Recognition of a bacterial EthD domain by a minibinder

The target was a bacterial EthD domain-containing protein, or possibly a single domain of it, and the binder was a helical minibinder of 79 residues.

Target sequence: MYKVVGLLKRPEGVEIEDFHRWWLEEHAEKVKKWPGLVRYCINLATTDDQVYDGVAEVWFDKREQMDSAFSKPEGQRARQSATDGSREIVILLTEEHVMVDG

Starting binder sequence: LLRRLRRLLREYRGADERERERIVREIKRLVAEMARAGIDLNDVYEAVQDVLSSGPFITISFEILHIVKREYRAARARQ

Modelled complex:
């Protein structure tokens, strides 16, 4: 499968708990609307002193769906939302290789 | 103004590091002008996203989007 991986850093002056609440309750609603997404997970940093404050993962069946996700209207809205609510974002477009299947 | 921004972003996409620093300064100036002219920030975001839409430019697009956000808001606050 193919996966969009997004690392987000909270804005200056924002408490991590408030950032995580925004992510789960507001931002996620825009990402849920991406056409063709198969699975969506948000990984919250467990402490406030890490390089990033969390990692989003969005799965797609086909590489083309992943590669075009951000250019579609729903992806553009999610990109705008993430920009407004964060200080920094790093995106990886990846091919997933399962090393251990649980 | 949006047409000029799209042109700068296309130039940015093909530029080396030295040219990119110059282009970013021009983008900042233009974004401040857009903010003063009352252009909607979401339209500015859309222009960036349209030009920097493919895989190799996605992370770079977020760097530019955050620059745009900061410059736009700073210019609005000065009004």
């Amino acid at each position: 499968m193919y996966k969009v991986v997004g690392l987000l850093k909270r804005p200056e002056g924002v408490e991590i708990e408030d950032f995580h609440r925004w992510w789960l309750e507001e931002h996620a609603e825009k990402v849920k609307k991406w056409p063709g997404l198969v699975r969506y997970c948000i990984n919250l940093a467990t402490t406030d002193d890490q390089v990033y404050d969390g990692v989003a993962e969005v799965w797609f069946d086909k590489r083309e769906q992943m590669d075009s996700a951000f250019s579609k209207p729903e992806g553009q809205r999610a990109r705008q939302s993430a920009t407004d609510g964060s200080r920094e974002i790093v995106i990886l477009l990846t091919e997933e290789h399962v090393m251990v299947d649980g | 103004l949006l047409r000029r921004l799209r042109r700068l972003l296309r130039e940015y996409r093909g530029a080396d590091e030295r040219e990119r620093e110059r282009i970013v300064r021009e983008i900042k100036r233009l974004v401040a002008e857009m903010a003063r002219a009352g252009i909607d920030l979401n339209d500015v975001y859309e222009a960036v996203q349209d030009v920097l839409s493919s895989g190799p430019f996605i992370t770079i697009s977020f760097e530019i989007l955050h620059i745009v956000k900061r410059e736009y808001r700073a210019a609005r606050a000065r009004q």

All structures and binding effects described here were inferred by computation, and none was observed in an experiment.

The site on the target joined a helical stretch, from D67 to D84, through the loop residue S86 to a strand running from R87 to L93. It offered nonpolar surface at F70, I89 and I91, charged groups at R79 and D84, and backbone available for hydrogen bonding. The binder faced it with helix 3, helix 4 and the loop between them. Each trial altered the working design, meaning the best design so far, and was judged against it.

1. F62→Y added a hydroxyl to a ring on binder helix 4 that rested against target F70, R79, I89 and I91. The substitution left the binder's predicted hold far looser than that of the starting design. The variant could not be placed reliably on the target. A likely reason was the cost of burying a polar group in largely nonpolar surroundings.

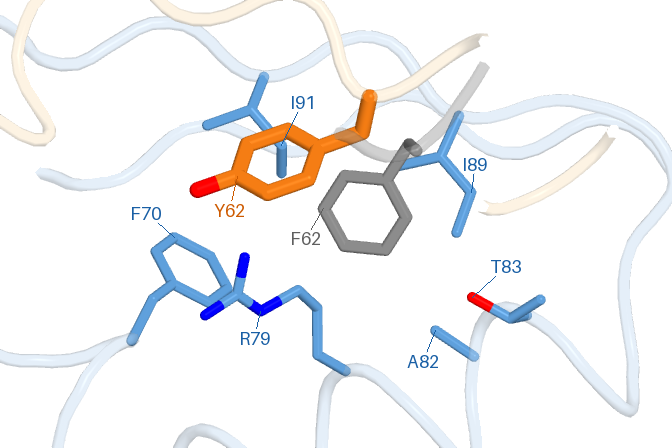
F62→Y is overlaid on the earlier pose near target F70, R79, I89 and I91, with the old side chain gray, the new one orange and target residues blue. Throughout, dashed lines are the polar contacts of just the one model drawn; a bond that most other predictions lack is treated as absent in the text.

2. L65→M replaced a helix 4 leucine that touched target R79 and T83. Modelled in complex with the target, the variant seemed about equal as a binder, and it was not kept. Methionine retained those partners and reached target Q80, but binder Q49 lost its hydrogen bond to the target Q76 backbone, and binder I58 left target I91. The gain and the losses may have cancelled.

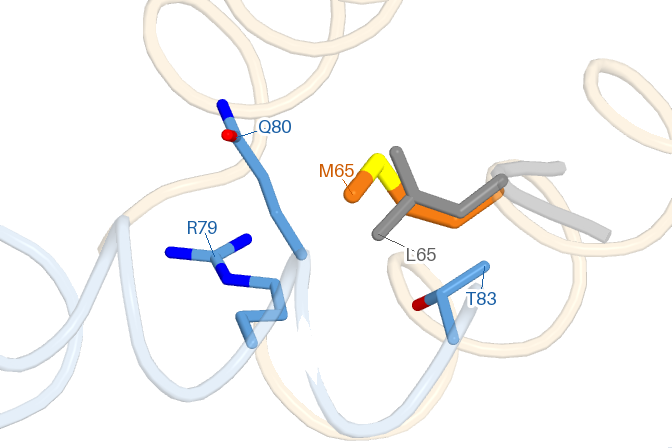
L65→M is shown beside target R79, Q80 and T83.

3. F62→Y and L65→P together altered the ring lying on target F70, R79, I89 and I91 and the leucine lying on R79 and T83. The pair made predicted binding far weaker, and no dependable bound arrangement emerged. Proline tends to disrupt a helix, but the tyrosine had been very damaging alone, so the proline's share could not be judged.

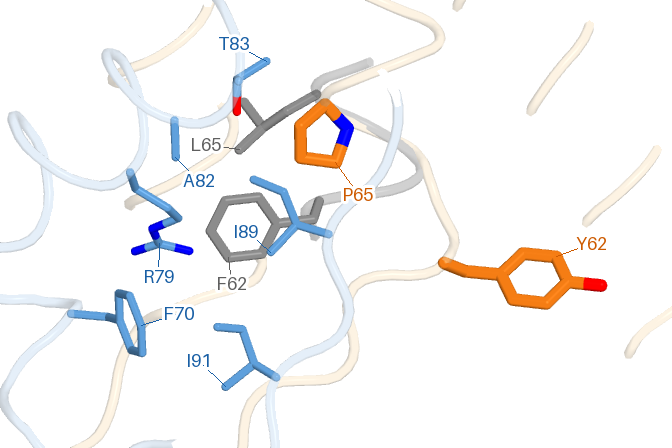
F62→Y and L65→P are overlaid on the earlier pose near target F70, R79, T83, I89 and I91.

4. F62→L shrank the same ring, while H66→M replaced a helix 4 histidine that lay along target T83, R87, E88 and I89 and hydrogen-bonded to T83 and S86. These substitutions left the computed hold looser than the working design's. Leucine kept target I89 and I91 but lost F70 and R79, and methionine covered the histidine's surface without its hydrogen bonds. Binder I58 gained target L93 and binder R73 bonded to the D84 backbone, but other contacts with target Q76 and R79 disappeared. Either substitution could have contributed to the decline.

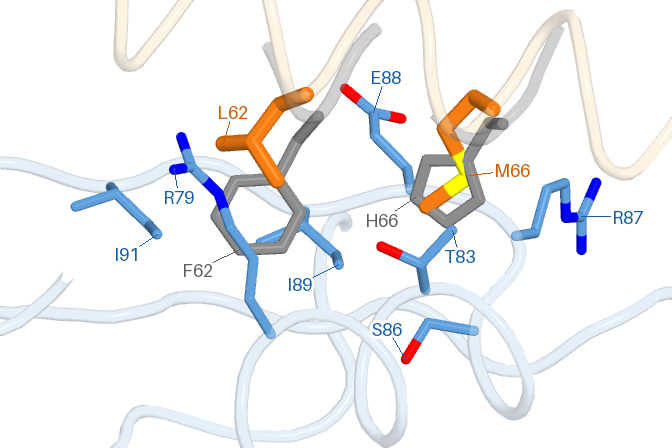
F62→L and H66→M are shown with target R79, T83, S86, I89 and I91.

5. F62→L alone removed the aromatic ring from among target F70, R79, I89 and I91. The modelled variant appeared to be a far weaker binder and had no trustworthy position on the target. Leucine probably lacked the reach and flat face needed to span these residues. It had fared less badly alongside H66→M, for reasons the contacts did not reveal.

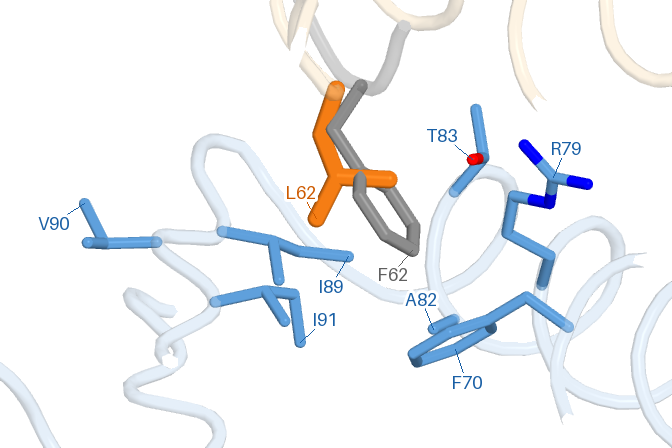
F62→L is overlaid on the earlier pose among target F70, R79, I89 and I91.

6. S53→P changed a binder loop serine that only grazed target D67, S71 and R79. It made predicted binding stronger and entered the working design. Proline itself scarcely met the target, but its neighbour S54 now hydrogen-bonded to the target D67 backbone and settled against S68 and F70, while binder D50 lost its bond to target Q76. By restricting the backbone, proline probably held the loop in a shape that suited the site.

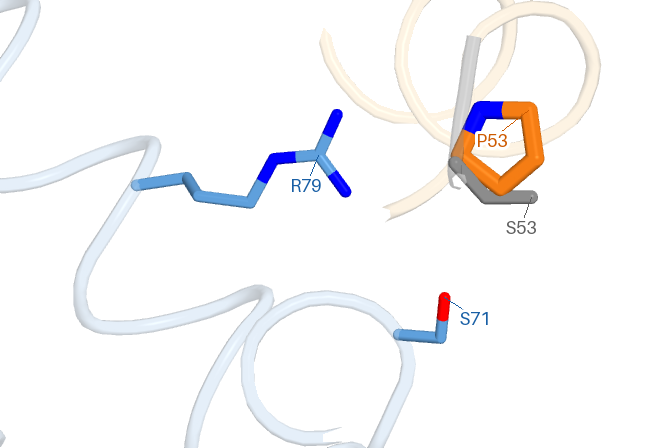
S53→P is shown near target S71 and R79.

7. L52→F enlarged a loop residue whose backbone hydrogen-bonded to target R79, and K69→H replaced a helix 4 lysine that touched target T83 and bonded to the backbone of T83 and S86. Together they left the predicted hold far looser than the working design's. The complex was too uncertain for contacts to be read. Phenylalanine may have crowded the loop, or histidine may have fallen short of the lysine's partners, but neither was tested alone.

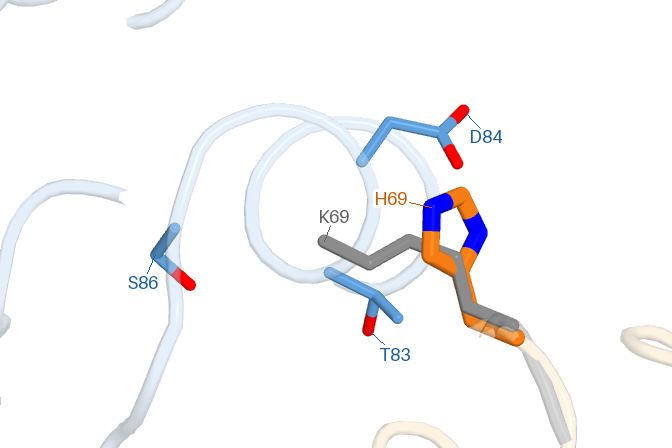
K69→H is overlaid on the earlier pose beside target T83, D84 and S86.

8. Q49→F replaced a helix 3 glutamine that lay against target Q76 and R79 and hydrogen-bonded to Q80 and the Q76 backbone. With it, S54→D replaced the loop serine that bonded to the target D67 backbone and touched S68, F70 and S71. In the modelled complex the variant seemed a stronger binder, and both substitutions were carried forward. Phenylalanine covered target Q76, R79 and Q80, while aspartate met D67, S68 and S71 and hydrogen-bonded to S71. Binder N42 gained a bond to target Q80, and the binder P53 backbone a bond to target R79, although binder K69 no longer leaned on T83. The ring may have suited the aliphatic stems of those polar side chains, and the carboxylate the serine hydroxyl, but the credit could not be divided.

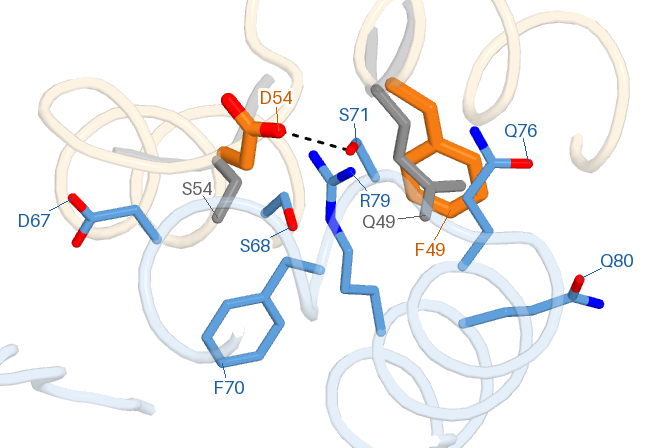
Q49→F and S54→D are shown with target D67, S68, S71, Q76, R79 and Q80.

9. F62→Y was repeated in the new working design, where the phenylalanine still met target F70, R79, I89 and I91. It made computed binding weaker, though by less than in trial 1. Tyrosine kept R79, I89 and I91 but exchanged F70 for target A82. This suggested that accommodating the hydroxyl drew the ring away from its aromatic partner.

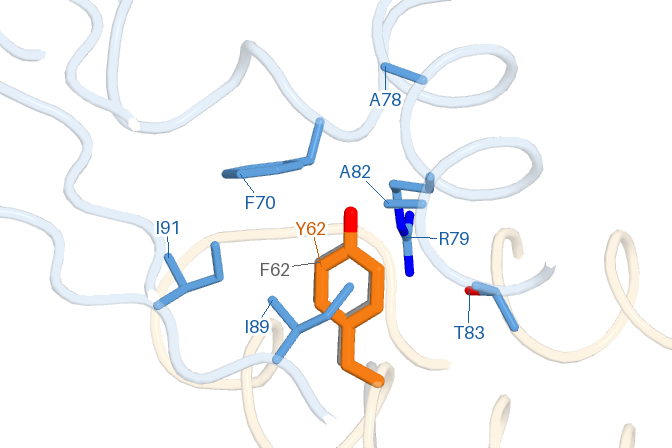
F62→Y is shown among target F70, R79, A82, I89 and I91.

10. L65→M was also repeated, on a leucine that now touched only target T83. It left the predicted hold looser than the working design's. Methionine reached target R79 as well as T83, so the contacts did not explain the loss. In both backgrounds, the cost of ordering a more flexible side chain may have consumed any benefit of its reach.

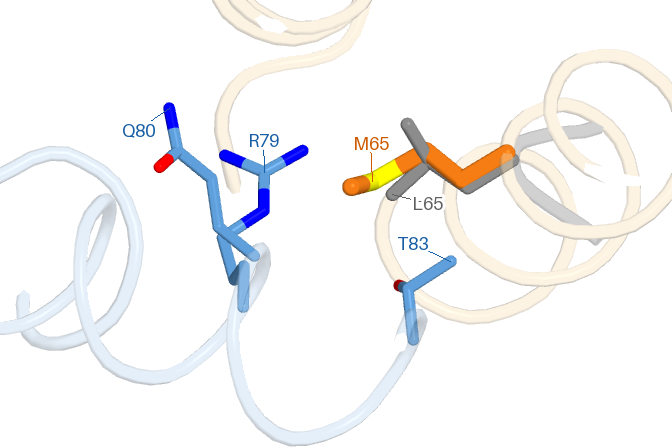
L65→M is shown next to target R79, Q80 and T83.

11. P53→S restored the original loop serine in place of the proline whose backbone bonded to target R79. Modelled with the target, the variant looked a far weaker binder, and its placement was unreliable. The result agreed with trial 6 and supported the inference that proline organised the loop.

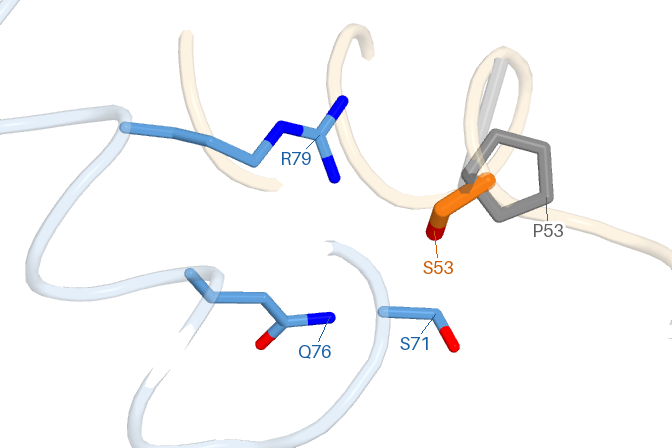
P53→S is overlaid on the earlier pose near target S71, Q76 and R79.

12. P56→A in the binder loop and I64→L in helix 4 changed residues that had no consistent contact with the target. The pair made predicted binding far weaker. Neither new residue engaged the target steadily, but binder T59 lost its hydrogen bond to the target I91 backbone. A slacker loop or altered packing within the binder could have shifted helix 4, although the contacts alone hardly accounted for so large a decline.

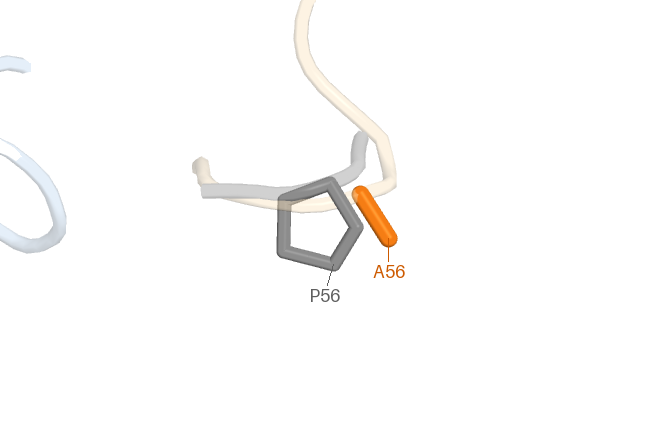
P56→A is shown with no target residue close enough to be drawn.

13. P53→V and S61→L altered binder residues that both hydrogen-bonded to target R79, the loop proline through its backbone and the helix 4 serine through its side chain. They left the computed hold far looser than the working design's, with no credible binding geometry. Valine lacked proline's constraining ring, and leucine put bulk where a hydroxyl had been. Either could have disturbed the arrangement around the arginine.

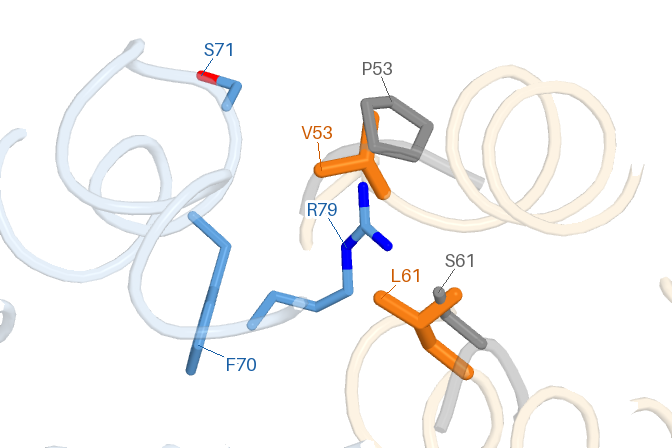
P53→V and S61→L are shown with target F70, S71 and R79.

14. P53→Y put a large aromatic residue at the loop position whose backbone bonded to target R79. The variant, as modelled, seemed a far weaker binder, and where it sat on the target remained uncertain. Since small serine and large tyrosine had both failed here, the loss of proline's backbone constraint was a likelier cause than size.

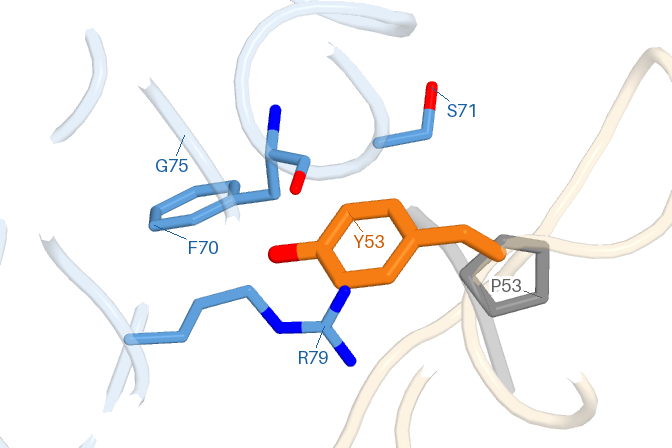
P53→Y is overlaid on the earlier pose near target F70, S71, G75 and R79.

15. T59→N replaced a threonine early in helix 4 that hydrogen-bonded to the target I91 backbone. It made predicted binding stronger and joined the working design. Asparagine preserved the bond and also pressed against I91, while binder K69 regained its packing against target T83. The longer amide side chain perhaps met the strand with better geometry.

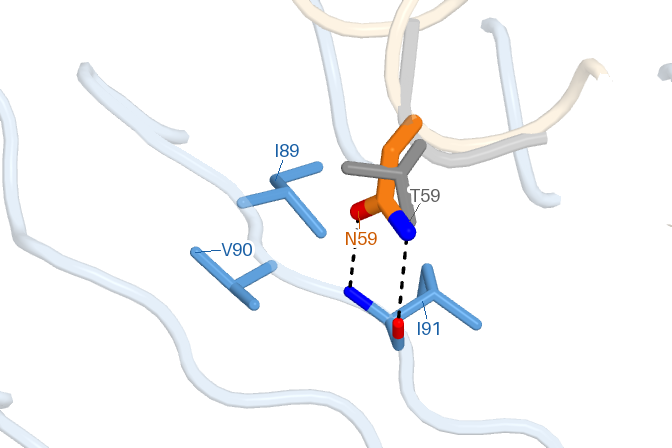
T59→N is shown beside target I89, V90 and I91.

16. Y45→R replaced a helix 3 tyrosine that lay on target Q80, T83 and D84 and hydrogen-bonded to D84. H66→Y replaced the histidine that lay along target T83, R87, E88 and I89 and bonded to the side chain and backbone of S86. The pair left the predicted hold about as it was and was not retained. Arginine formed a salt bridge with D84 but gave up the ring's packing. The new tyrosine kept the histidine's packing and its bond to the S86 side chain, and rested on S86 instead of bonding to its backbone. Binder N42 lost its bond to target Q80. The substitutions may each have been neutral, or may have offset one another.

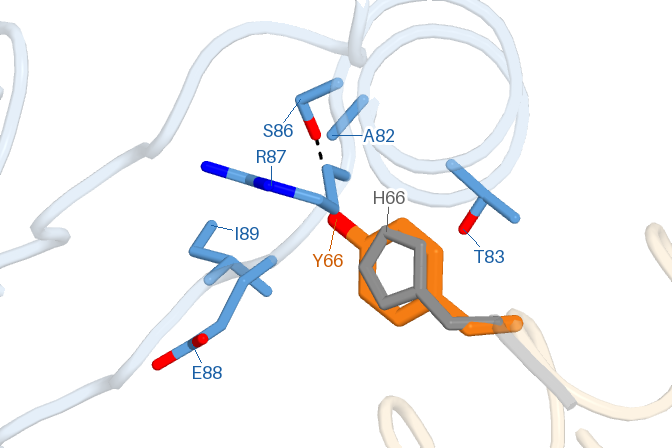
H66→Y is shown with target T83, S86, R87, E88 and I89.

The best design was that of trial 15. It carried Q49→F, S53→P, S54→D and T59→N, was predicted to bind far better than the starting design, and had a confidently modelled interface.

Final binder sequence: LLRRLRRLLREYRGADERERERIVREIKRLVAEMARAGIDLNDVYEAVFDVLPDGPFINISFEILHIVKREYRAARARQ

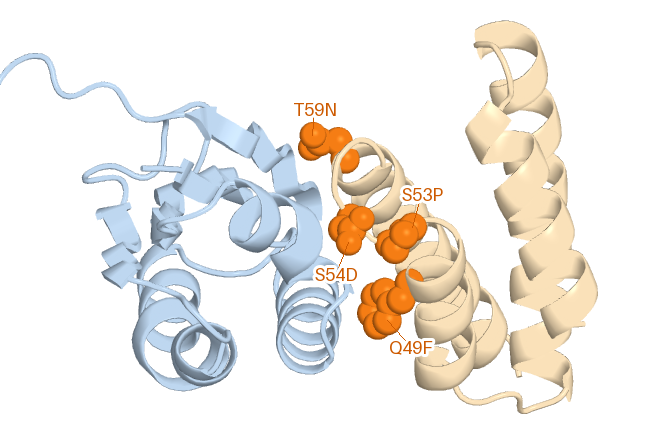
The final complex is shown with the target pale blue, the binder pale orange and the side chains that differ from the start as orange spheres.

At the centre of the interface, the predictions favored phenylalanine at binder position 62, sharing target F70, R79 and I91 with binder I58. In the loop they favored proline at 53, with the backbone of 52 and 53 and the hydroxyl of binder S61 all bonding to target R79. They preferred asparagine to threonine at 59, against the target strand, and, as a pair, an aromatic ring at 49 over target Q76, R79 and Q80 with aspartate at 54 beside target S71.

Around target T83, D84 and S86, the favored design combined leucine at 65 with side chains able to both pack and hydrogen-bond at 45, 66 and 69, and an arginine at 73 paired with D84. Arginine at 45 with tyrosine at 66 was tolerated. The predictions argued against tyrosine or leucine at 62, methionine at 65 and giving up proline at 53. They also disfavored L52→F with K69→H, and P56→A with I64→L, a pair that was costly even though neither position steadily touched the target.